Interviewer: The target is an SH3b domain-containing protein from Clostridium, perhaps only one domain of it, and the binder is a nanobody. Both chains are numbered straight along the sequence shown, not by an antibody scheme.

Target: MPNNGNWYSLDGKLGIVTAKDGLNVREDKSTSSKILGVLSHGEKVRLYRKEEDWIHIYYGAHGGYVYADYIEVL

Starting nanobody: QVQLQESGGGLVQAGGSLRLSCAASGSISSLRKTGWYRQAPGKQRELLASITSRGITNYADSVKDRFTISRDNAKNTVYLQINSLKPEDTAVYYCNSIELTDSGDPREYWGQGTQVTVSS

Predicted structure:
Amino acid sequence: MPNNGNWYSLDGKLGIVTAKDGLNVREDKSTSSKILGVLSHGEKVRLYRKEEDWIHIYYGAHGGYVYADYIEVL
Amino acid sequence: QVQLQESGGGLVQAGGSLRLSCAASGSISSLRKTGWYRQAPGKQRELLASITSRGITNYADSVKDRFTISRDNAKNTVYLQINSLKPEDTAVYYCNSIELTDSGDPREYWGQGTQVTVSS
Repeated sequence: MPNNGNWYSLDGKLGIVTAKDGLNVREDKSTSSKILGVLSHGEKVRLYRKEEDWIHIYYGAHGGYVYADYIEVL
Repeated sequence: QVQLQESGGGLVQAGGSLRLSCAASGSISSLRKTGWYRQAPGKQRELLASITSRGITNYADSVKDRFTISRDNAKNTVYLQINSLKPEDTAVYYCNSIELTDSGDPREYWGQGTQVTVSS
């Protein structure tokens, strides 16, 4: 994936899921990694950190990753 | 399903220029980001430049003064202008695109590559 290595904090912010059929929460920053669960369209989620093209979110016991372009940061 | 086809490579003398094209078989309006990579024999594939659907560009430091990425939505094509070519630019050049889907997974597409050979 093209990326420029841009990481920054989103801790304390909420995001809204924009993916119409739902948004996979992944174990790692890859669409090949295990799906931990699925967030619903329009669901709000607590954000932790932007990591390149992914957002590390608060999810379950250890967090998870979602593709950033499917999140609208509030 | 999108298919990508690179063209415009070939043999060129040092100091010369080429314009590489990445033509998409579907509408590029669904392609969130398109990038150009290259891979020389024995080296890892490296990102050179990218352009988003909104027109935001990014360049690797190694090429930022010599390469220019652009897009033409009417032709479903992304271009890489590569100027002031050096023998070390010899590589296979690949385009890659990212499509956002309704299912919450991005889809990735790669072309087959086009050879650029720079003679001294």

Interviewer: What is the target like, and where does the nanobody sit?

Designer: SH3b domains are small bacterial relatives of the SH3 fold, built mostly from strands and loops. The modelled site combines the loop from Ala19 to Gly22, the strand residues Leu23, Asn24, Arg26 and Val38, and a stretch around Tyr67, Asp69 and Tyr70. It is chemically mixed: Asp21, Asp53 and Asp69 are acidic, Lys20 and Arg26 are basic, and the tyrosines offer aromatic surface.

Interviewer: What does the starting nanobody do there?

Designer: CDR3 does most of the work. Its Asp105 forms a salt bridge with target Arg26 and hydrogen-bonds to Asn24, while its Leu100 rests against Tyr67, Asp69 and Tyr70. From CDR1, Arg32 and Lys33 pair with target Asp69 and Asp53. Everything here, structures and verdicts alike, is a prediction model's opinion of the interface; nothing has been measured at the bench.

Interviewer: Start with G104Y, in the middle of CDR3. What does that swap do?

Designer: The modelled interaction gets stronger, so G104Y becomes the running best. Gly104 makes only glancing contact with the target. Tyr104 lies against Asp21, Gly22, Asn24 and Val38, and its side chain hydrogen-bonds to the backbone of Asp21. Its own backbone also pairs with Gly22 and Asn24. The likely reason is that a large aromatic side chain fills space that glycine leaves empty, though the whole binder also moves somewhat, so other contacts change too.

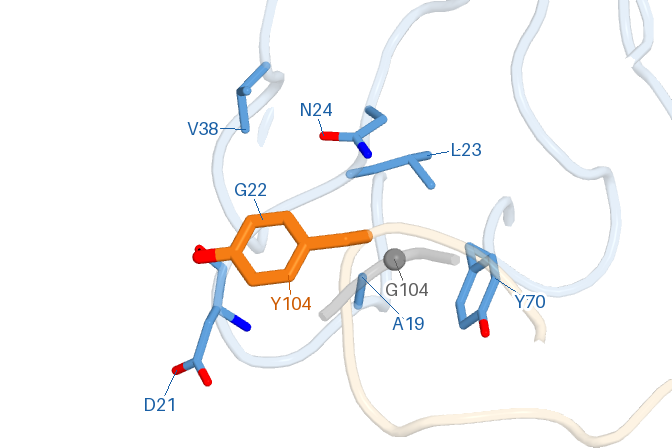
G104Y, with the old side chain in gray, the new one in orange and target residues including Asp21, Gly22, Asn24 and Val38 in blue. Here and below, any dashes link polar atoms that lie close in one sampled model; the discussion ignores those that don't recur across predictions.

Interviewer: Next is T34I in CDR1, a polar residue replaced by a greasy one.

Designer: That mutant scores level with the running best, which stays as it is. Neither Thr34 nor Ile34 has a lasting contact with the target in the model, so there is little at the interface for the swap to alter.

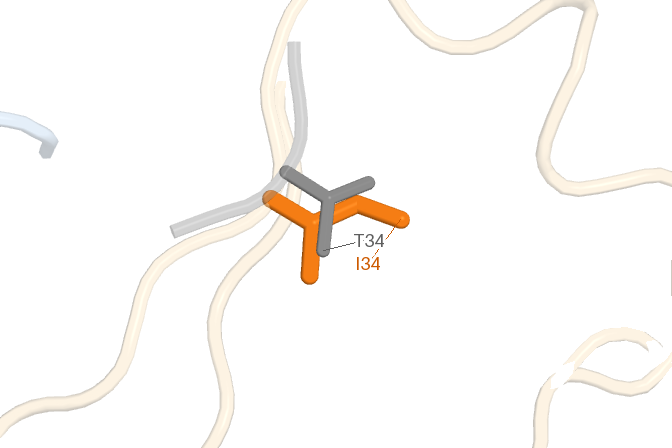
T34I, with no target residue close enough to be drawn.

Interviewer: Now four swaps at once, R32H/R54G/I98V/E108Q: one in CDR1, one in CDR2 and two in CDR3. How does that mutant fare?

Designer: It scores above the running best and replaces it, so all four swaps are carried forward along with Tyr104. Arg32 gives up its salt bridge with target Asp69, but His32 keeps a hydrogen bond there. Lys33 now reaches Asp69 as well as Asp53, which may make up for the lost charge. Val98 still touches Tyr67, as Ile98 does. Position 54 has no contact either way, and position 108 only brushes Thr31. The binder also resettles slightly, with Tyr37 gaining a hydrogen bond to Asp53. The four swaps arrive together, so none can claim the gain.

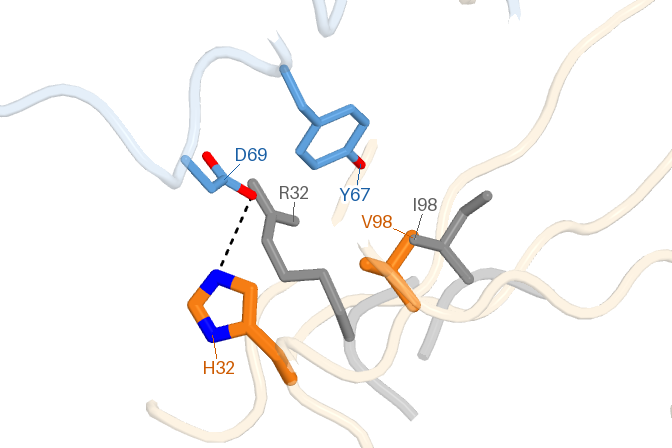
R32H and I98V, shown with target residues Tyr67 and Asp69.

Interviewer: L100F is next, in CDR3. Leucine and phenylalanine are both hydrophobic, so is it a safe trade?

Designer: Not in the model: the mutant scores far below the running best and is dropped. Leu100 nestles against target Tyr67, Asp69 and Tyr70. With Phe100, the model can't settle on a reliable placement for the binder, so there are no new contacts to read. Perhaps the bulkier ring is hard to accommodate there.

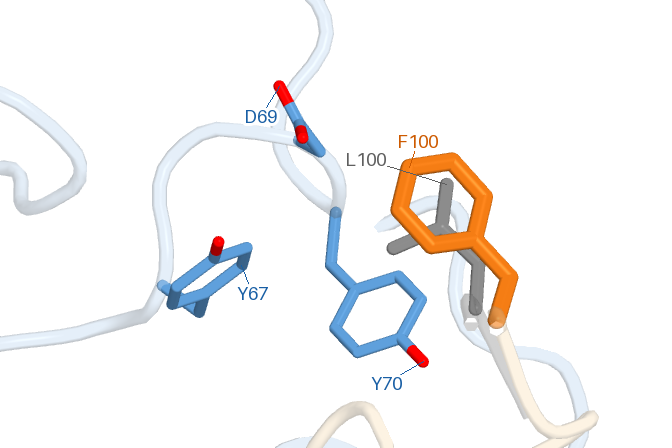
L100F, shown with target residues Tyr67, Asp69 and Tyr70.

Interviewer: What about L100W, at the same position?

Designer: Again the modelled interaction gets much weaker, and the swap is not kept. This time there is a pose to compare. Trp100 still touches Asp69 and Tyr70 but loses Tyr67. Nearby, Asp102 lets go of Lys20 and part of its backbone pairing, although Ser103 gains hydrogen bonds to the backbone of Lys20 and Asp21. Size is again a plausible cause, since tryptophan is much larger than leucine.

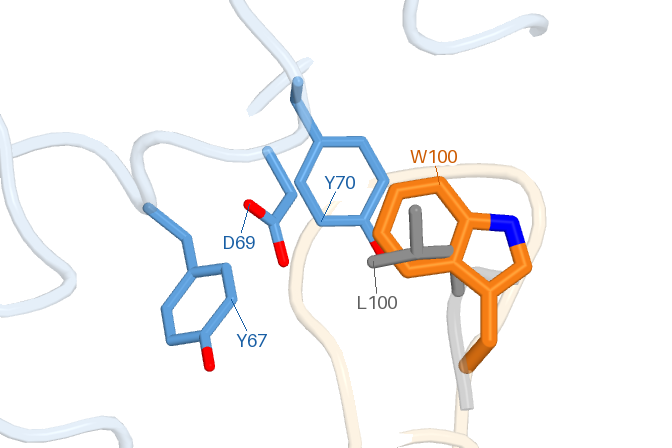
L100W, shown with target residues Tyr67, Asp69 and Tyr70.

Interviewer: Then L100K/S103P/Y104A/D105F, four swaps along CDR3.

Designer: This mutant falls far below the running best, which stands unchanged. The swaps replace Leu100, Ser103 with its hydrogen bond to target Asp21, Tyr104, and Asp105 with its salt bridge to Arg26. The model offers no dependable pose afterwards. Removing the acid that faces Arg26 probably hurts, but the bundle can't show how much each swap contributes.

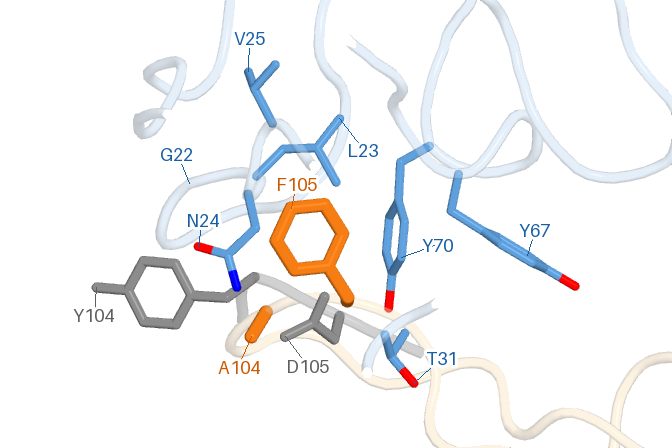
D105F and Y104A, with the mutant laid onto the earlier design's pose, near target residues Asn24, Thr31, Tyr67 and Tyr70.

Interviewer: And Y59F/V98I/E99F/D102V, with one swap in CDR2 and three in CDR3?

Designer: Far weaker, by the model's reckoning, so none of the four is adopted. Tyr59 only grazes Gly5 and Asn6, and Glu99 has no lasting contact. Val98 touches Tyr67, while Asp102 lies against Lys20 and pairs through its backbone with Lys20 and Asp21. Once more no trustworthy pose emerges. Valine at 102 can't offer a negative charge to Lys20, which may matter, but the blame can't be divided.

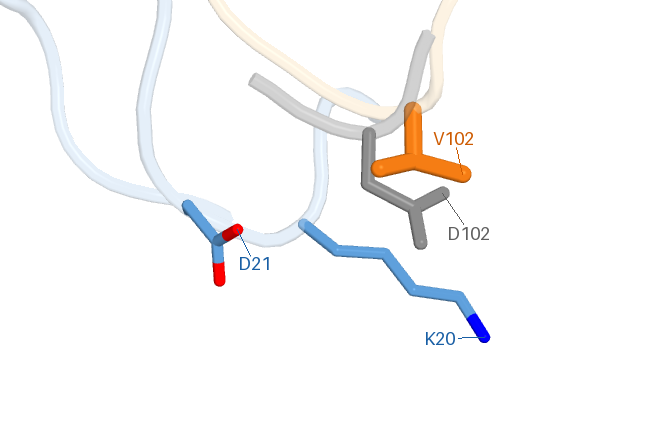
D102V, shown with target residues Lys20 and Asp21.

Interviewer: Back to a single swap: Y104R. Arginine is also long, and Asp21 is close by.

Designer: The mutant scores below the running best, a plain loss rather than a collapse, and Tyr104 stays. Arg104 keeps a hydrogen bond to the backbone of Asp21 and still covers Gly22, Asn24 and Val38. It loses its contact with the side of Asp21 and its backbone pairing with Gly22, while Thr101 and Ser103 drop hydrogen bonds to Tyr70 and Asp21. Length and charge apparently don't fully replace an aromatic ring here.

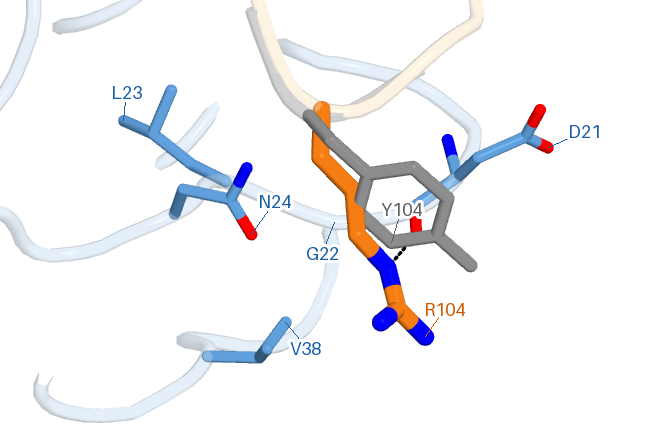
Y104R, shown with target residues Asp21, Gly22, Leu23, Asn24 and Val38.

Interviewer: H32Y/S103T/Y104L/P106L comes next, one swap in CDR1 and three in CDR3.

Designer: It lands far below the running best and is set aside. The model moves the binder to a different place on the target. Tyr32 and Leu106 now meet Tyr58, Leu104 sits against Lys44, and Thr103 touches nothing for long. The original contacts with Asp21, Asp69 and Tyr67 at these positions are gone. With four swaps and a new location, the contacts don't reveal which change is responsible.

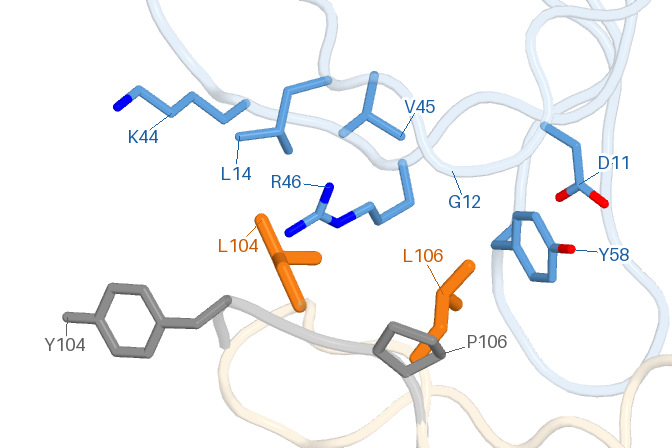
Y104L and P106L, with the old binder laid onto the new pose, near target residues Lys44, Arg46 and Tyr58.

Interviewer: D105L, then, a single swap in CDR3.

Designer: The modelled interaction gets much weaker, and Asp105 is retained. That aspartate makes a salt bridge with target Arg26, hydrogen-bonds to Asn24 and touches Thr31. Leucine has no charge to offer Arg26, which is the simplest explanation. The model has no firm placement for the mutant.

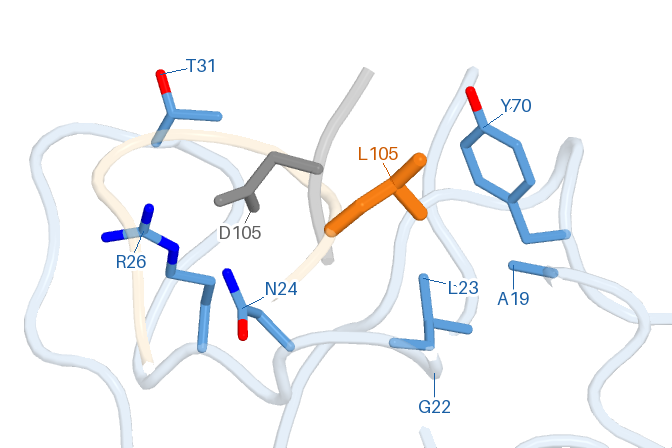
D105L, shown with target residues Asn24, Arg26, Thr31 and Tyr70.

Interviewer: Y104G puts the original glycine back, but now beside the other accepted swaps. Does it matter?

Designer: A great deal: this mutant scores far below the running best, so the tyrosine stays. Gly104 keeps only a backbone pairing with Gly22. The contacts with Asp21 and Val38 vanish, and so do hydrogen bonds made by Leu47, Thr101 and Ser103. Glycine has no side chain to cover that surface, which fits the drop.

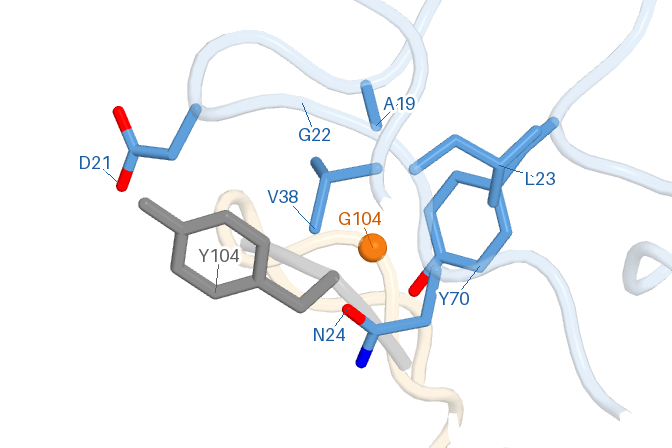
Y104G, shown with target residues Asp21, Gly22, Asn24 and Val38.

Interviewer: The same glycine appears in H32K/V98I/T101V/Y104G, with a CDR1 swap and two more in CDR3.

Designer: Also far below the running best, and nothing is carried over. Besides losing Tyr104, this mutant replaces His32, which hydrogen-bonds to Asp69, and Thr101, whose side chain hydrogen-bonds to Tyr70. Valine can't make that side-chain bond. The model finds no convincing pose. Y104G alone already predicts a large loss, so the other three remain unjudged.

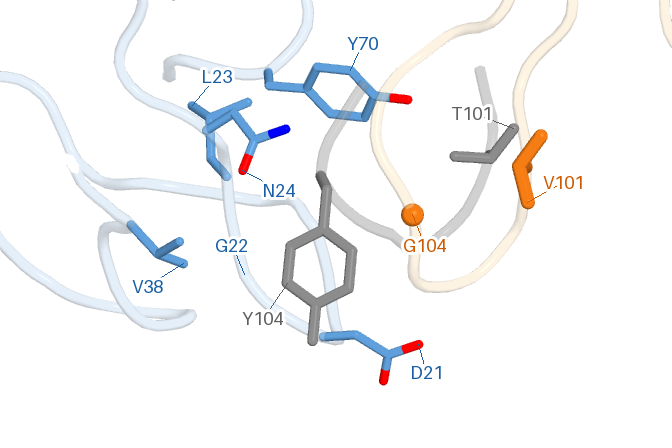
Y104G and T101V, with the mutant laid onto the earlier design's pose, near target residues Asp21, Gly22, Val38 and Tyr70.

Interviewer: K33H/D102T/Y104F/P106V spans CDR1 and CDR3. How does it do?

Designer: Its predicted interaction is much weaker, and the running best holds. Lys33 bridges target Asp53 and Asp69, Asp102 lies by Lys20, and Pro106 touches Thr31, Tyr67 and Tyr70. Phe104 keeps the ring but loses tyrosine's hydroxyl. No reliable pose comes back, so the cause stays open; weakened charge pairing at 33 and 102 is one possibility.

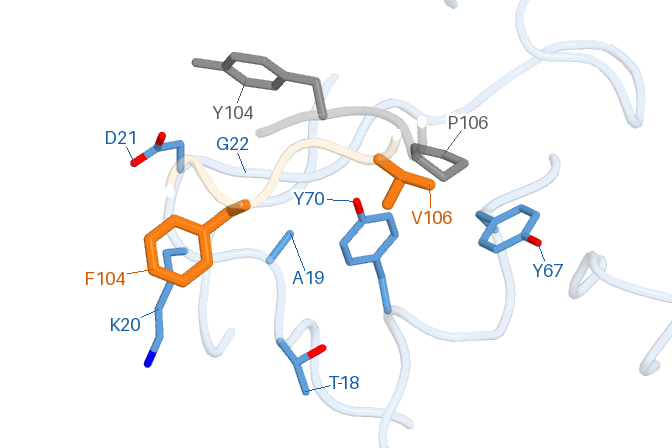
Y104F and P106V, with the mutant laid onto the earlier design's pose, near target residues Asp21, Gly22, Tyr67 and Tyr70.

Interviewer: D105F is next, on its own this time.

Designer: The mutant scores far below the running best and is rejected. As with leucine, phenylalanine removes the negative charge that faces target Arg26, and the model can't place the result with confidence. An aromatic ring seems no substitute for the acid.

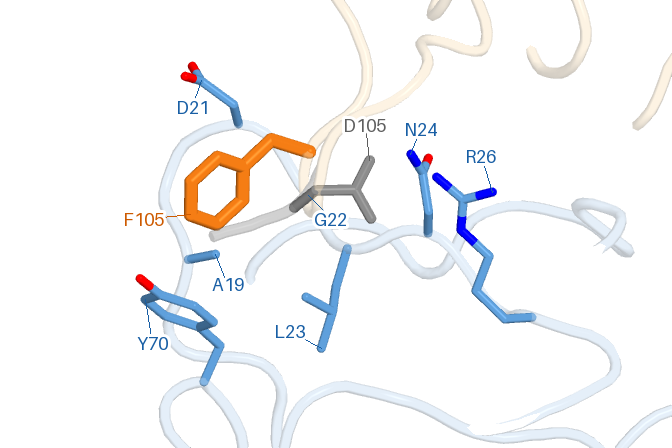
D105F, shown with target residues Asn24, Arg26 and Tyr70.

Interviewer: And V98F in CDR3, near Tyr67? Could two aromatic rings suit each other?

Designer: The model says otherwise: the interaction gets much weaker, and Val98 remains. Valine makes a compact contact with Tyr67, and phenylalanine may simply be too big for the space. There is no settled pose to confirm that.

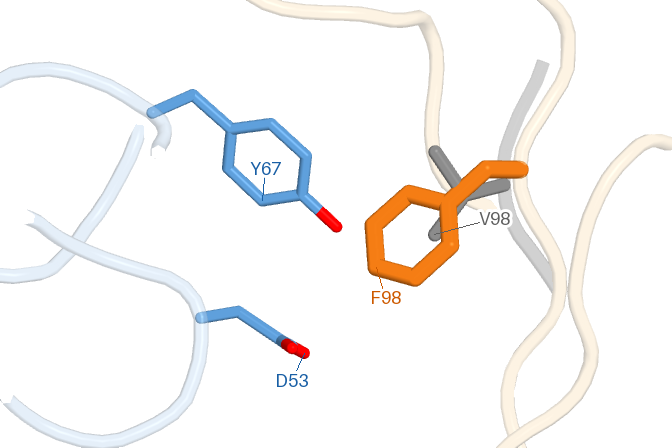
V98F, with the mutant laid onto the earlier design's pose, near target residues Asp53 and Tyr67.

Interviewer: What about E99L/L100A/T101A/Q108D, all in CDR3?

Designer: Far below the running best, so it is not taken up. Ala100 still touches Asp69 and Tyr70 but no longer Tyr67, plausibly because it is smaller than leucine. Ala101 keeps its backbone hydrogen bond to Tyr70 and loses the side-chain one. The binder also shifts, and Lys33 loses both salt bridges. Positions 99 and 108 contribute little before or after, but the effects still can't be separated cleanly.

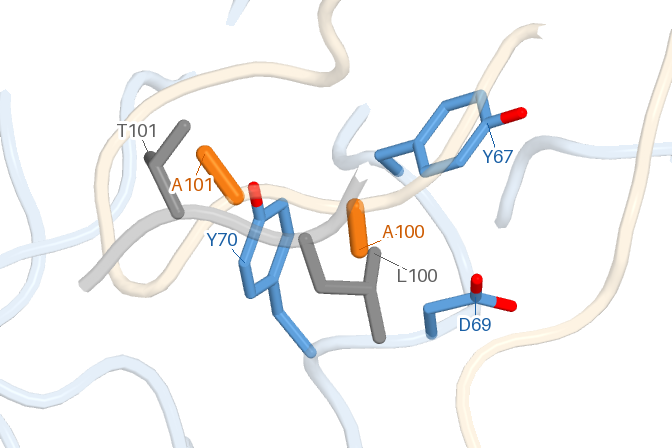
L100A and T101A, shown with target residues Tyr67, Asp69 and Tyr70.

Interviewer: So which design ends up on top?

Designer: The one carrying G104Y plus R32H/R54G/I98V/E108Q. It scores far above the starting nanobody, with moderate confidence in its modelled interface.

Final nanobody: QVQLQESGGGLVQAGGSLRLSCAASGSISSLHKTGWYRQAPGKQRELLASITSGGITNYADSVKDRFTISRDNAKNTVYLQINSLKPEDTAVYYCNSVELTDSYDPRQYWGQGTQVTVSS

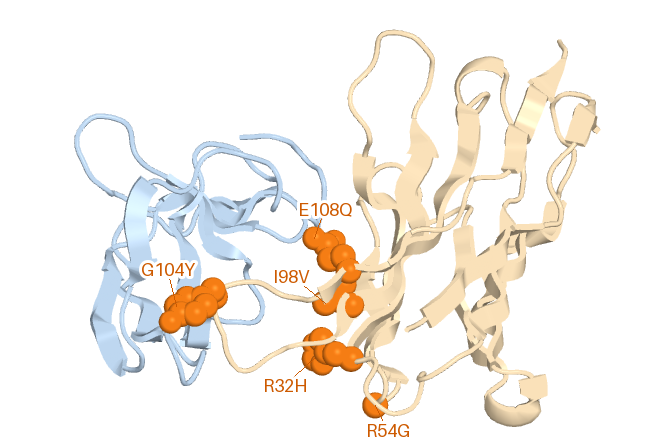
The whole final complex, with the target in pale blue, the binder in pale orange and the side chains that differ from the start as orange spheres.

Interviewer: What does this target want from a binder?

Designer: The predictions favor a CDR3 that fits closely. Position 104 wants tyrosine: glycine and arginine each score lower alone, while alanine, leucine and phenylalanine are tried only in bundles. Position 105 wants an acid for target Arg26, and leucine or phenylalanine there costs a lot. At 100, leucine suits Tyr67, Asp69 and Tyr70, whereas phenylalanine and tryptophan look too bulky. Position 98 favors a compact side chain such as valine against Tyr67, not phenylalanine; isoleucine is never tested alone.

Interviewer: And the less certain positions?

Designer: Lys33 suits acidic Asp53 and Asp69, and His32 adds a hydrogen bond to Asp69. Asp102 sits well by Lys20, Ser103 and Thr101 supply hydrogen bonds, and Pro106 touches Thr31 and both tyrosines. Those roles rest on modelled contacts, since swaps there come only in groups. The safest course the predictions suggest is to keep these residues, avoid oversized rings at 98 and 100, avoid losing the charge at 105, and avoid emptying position 104.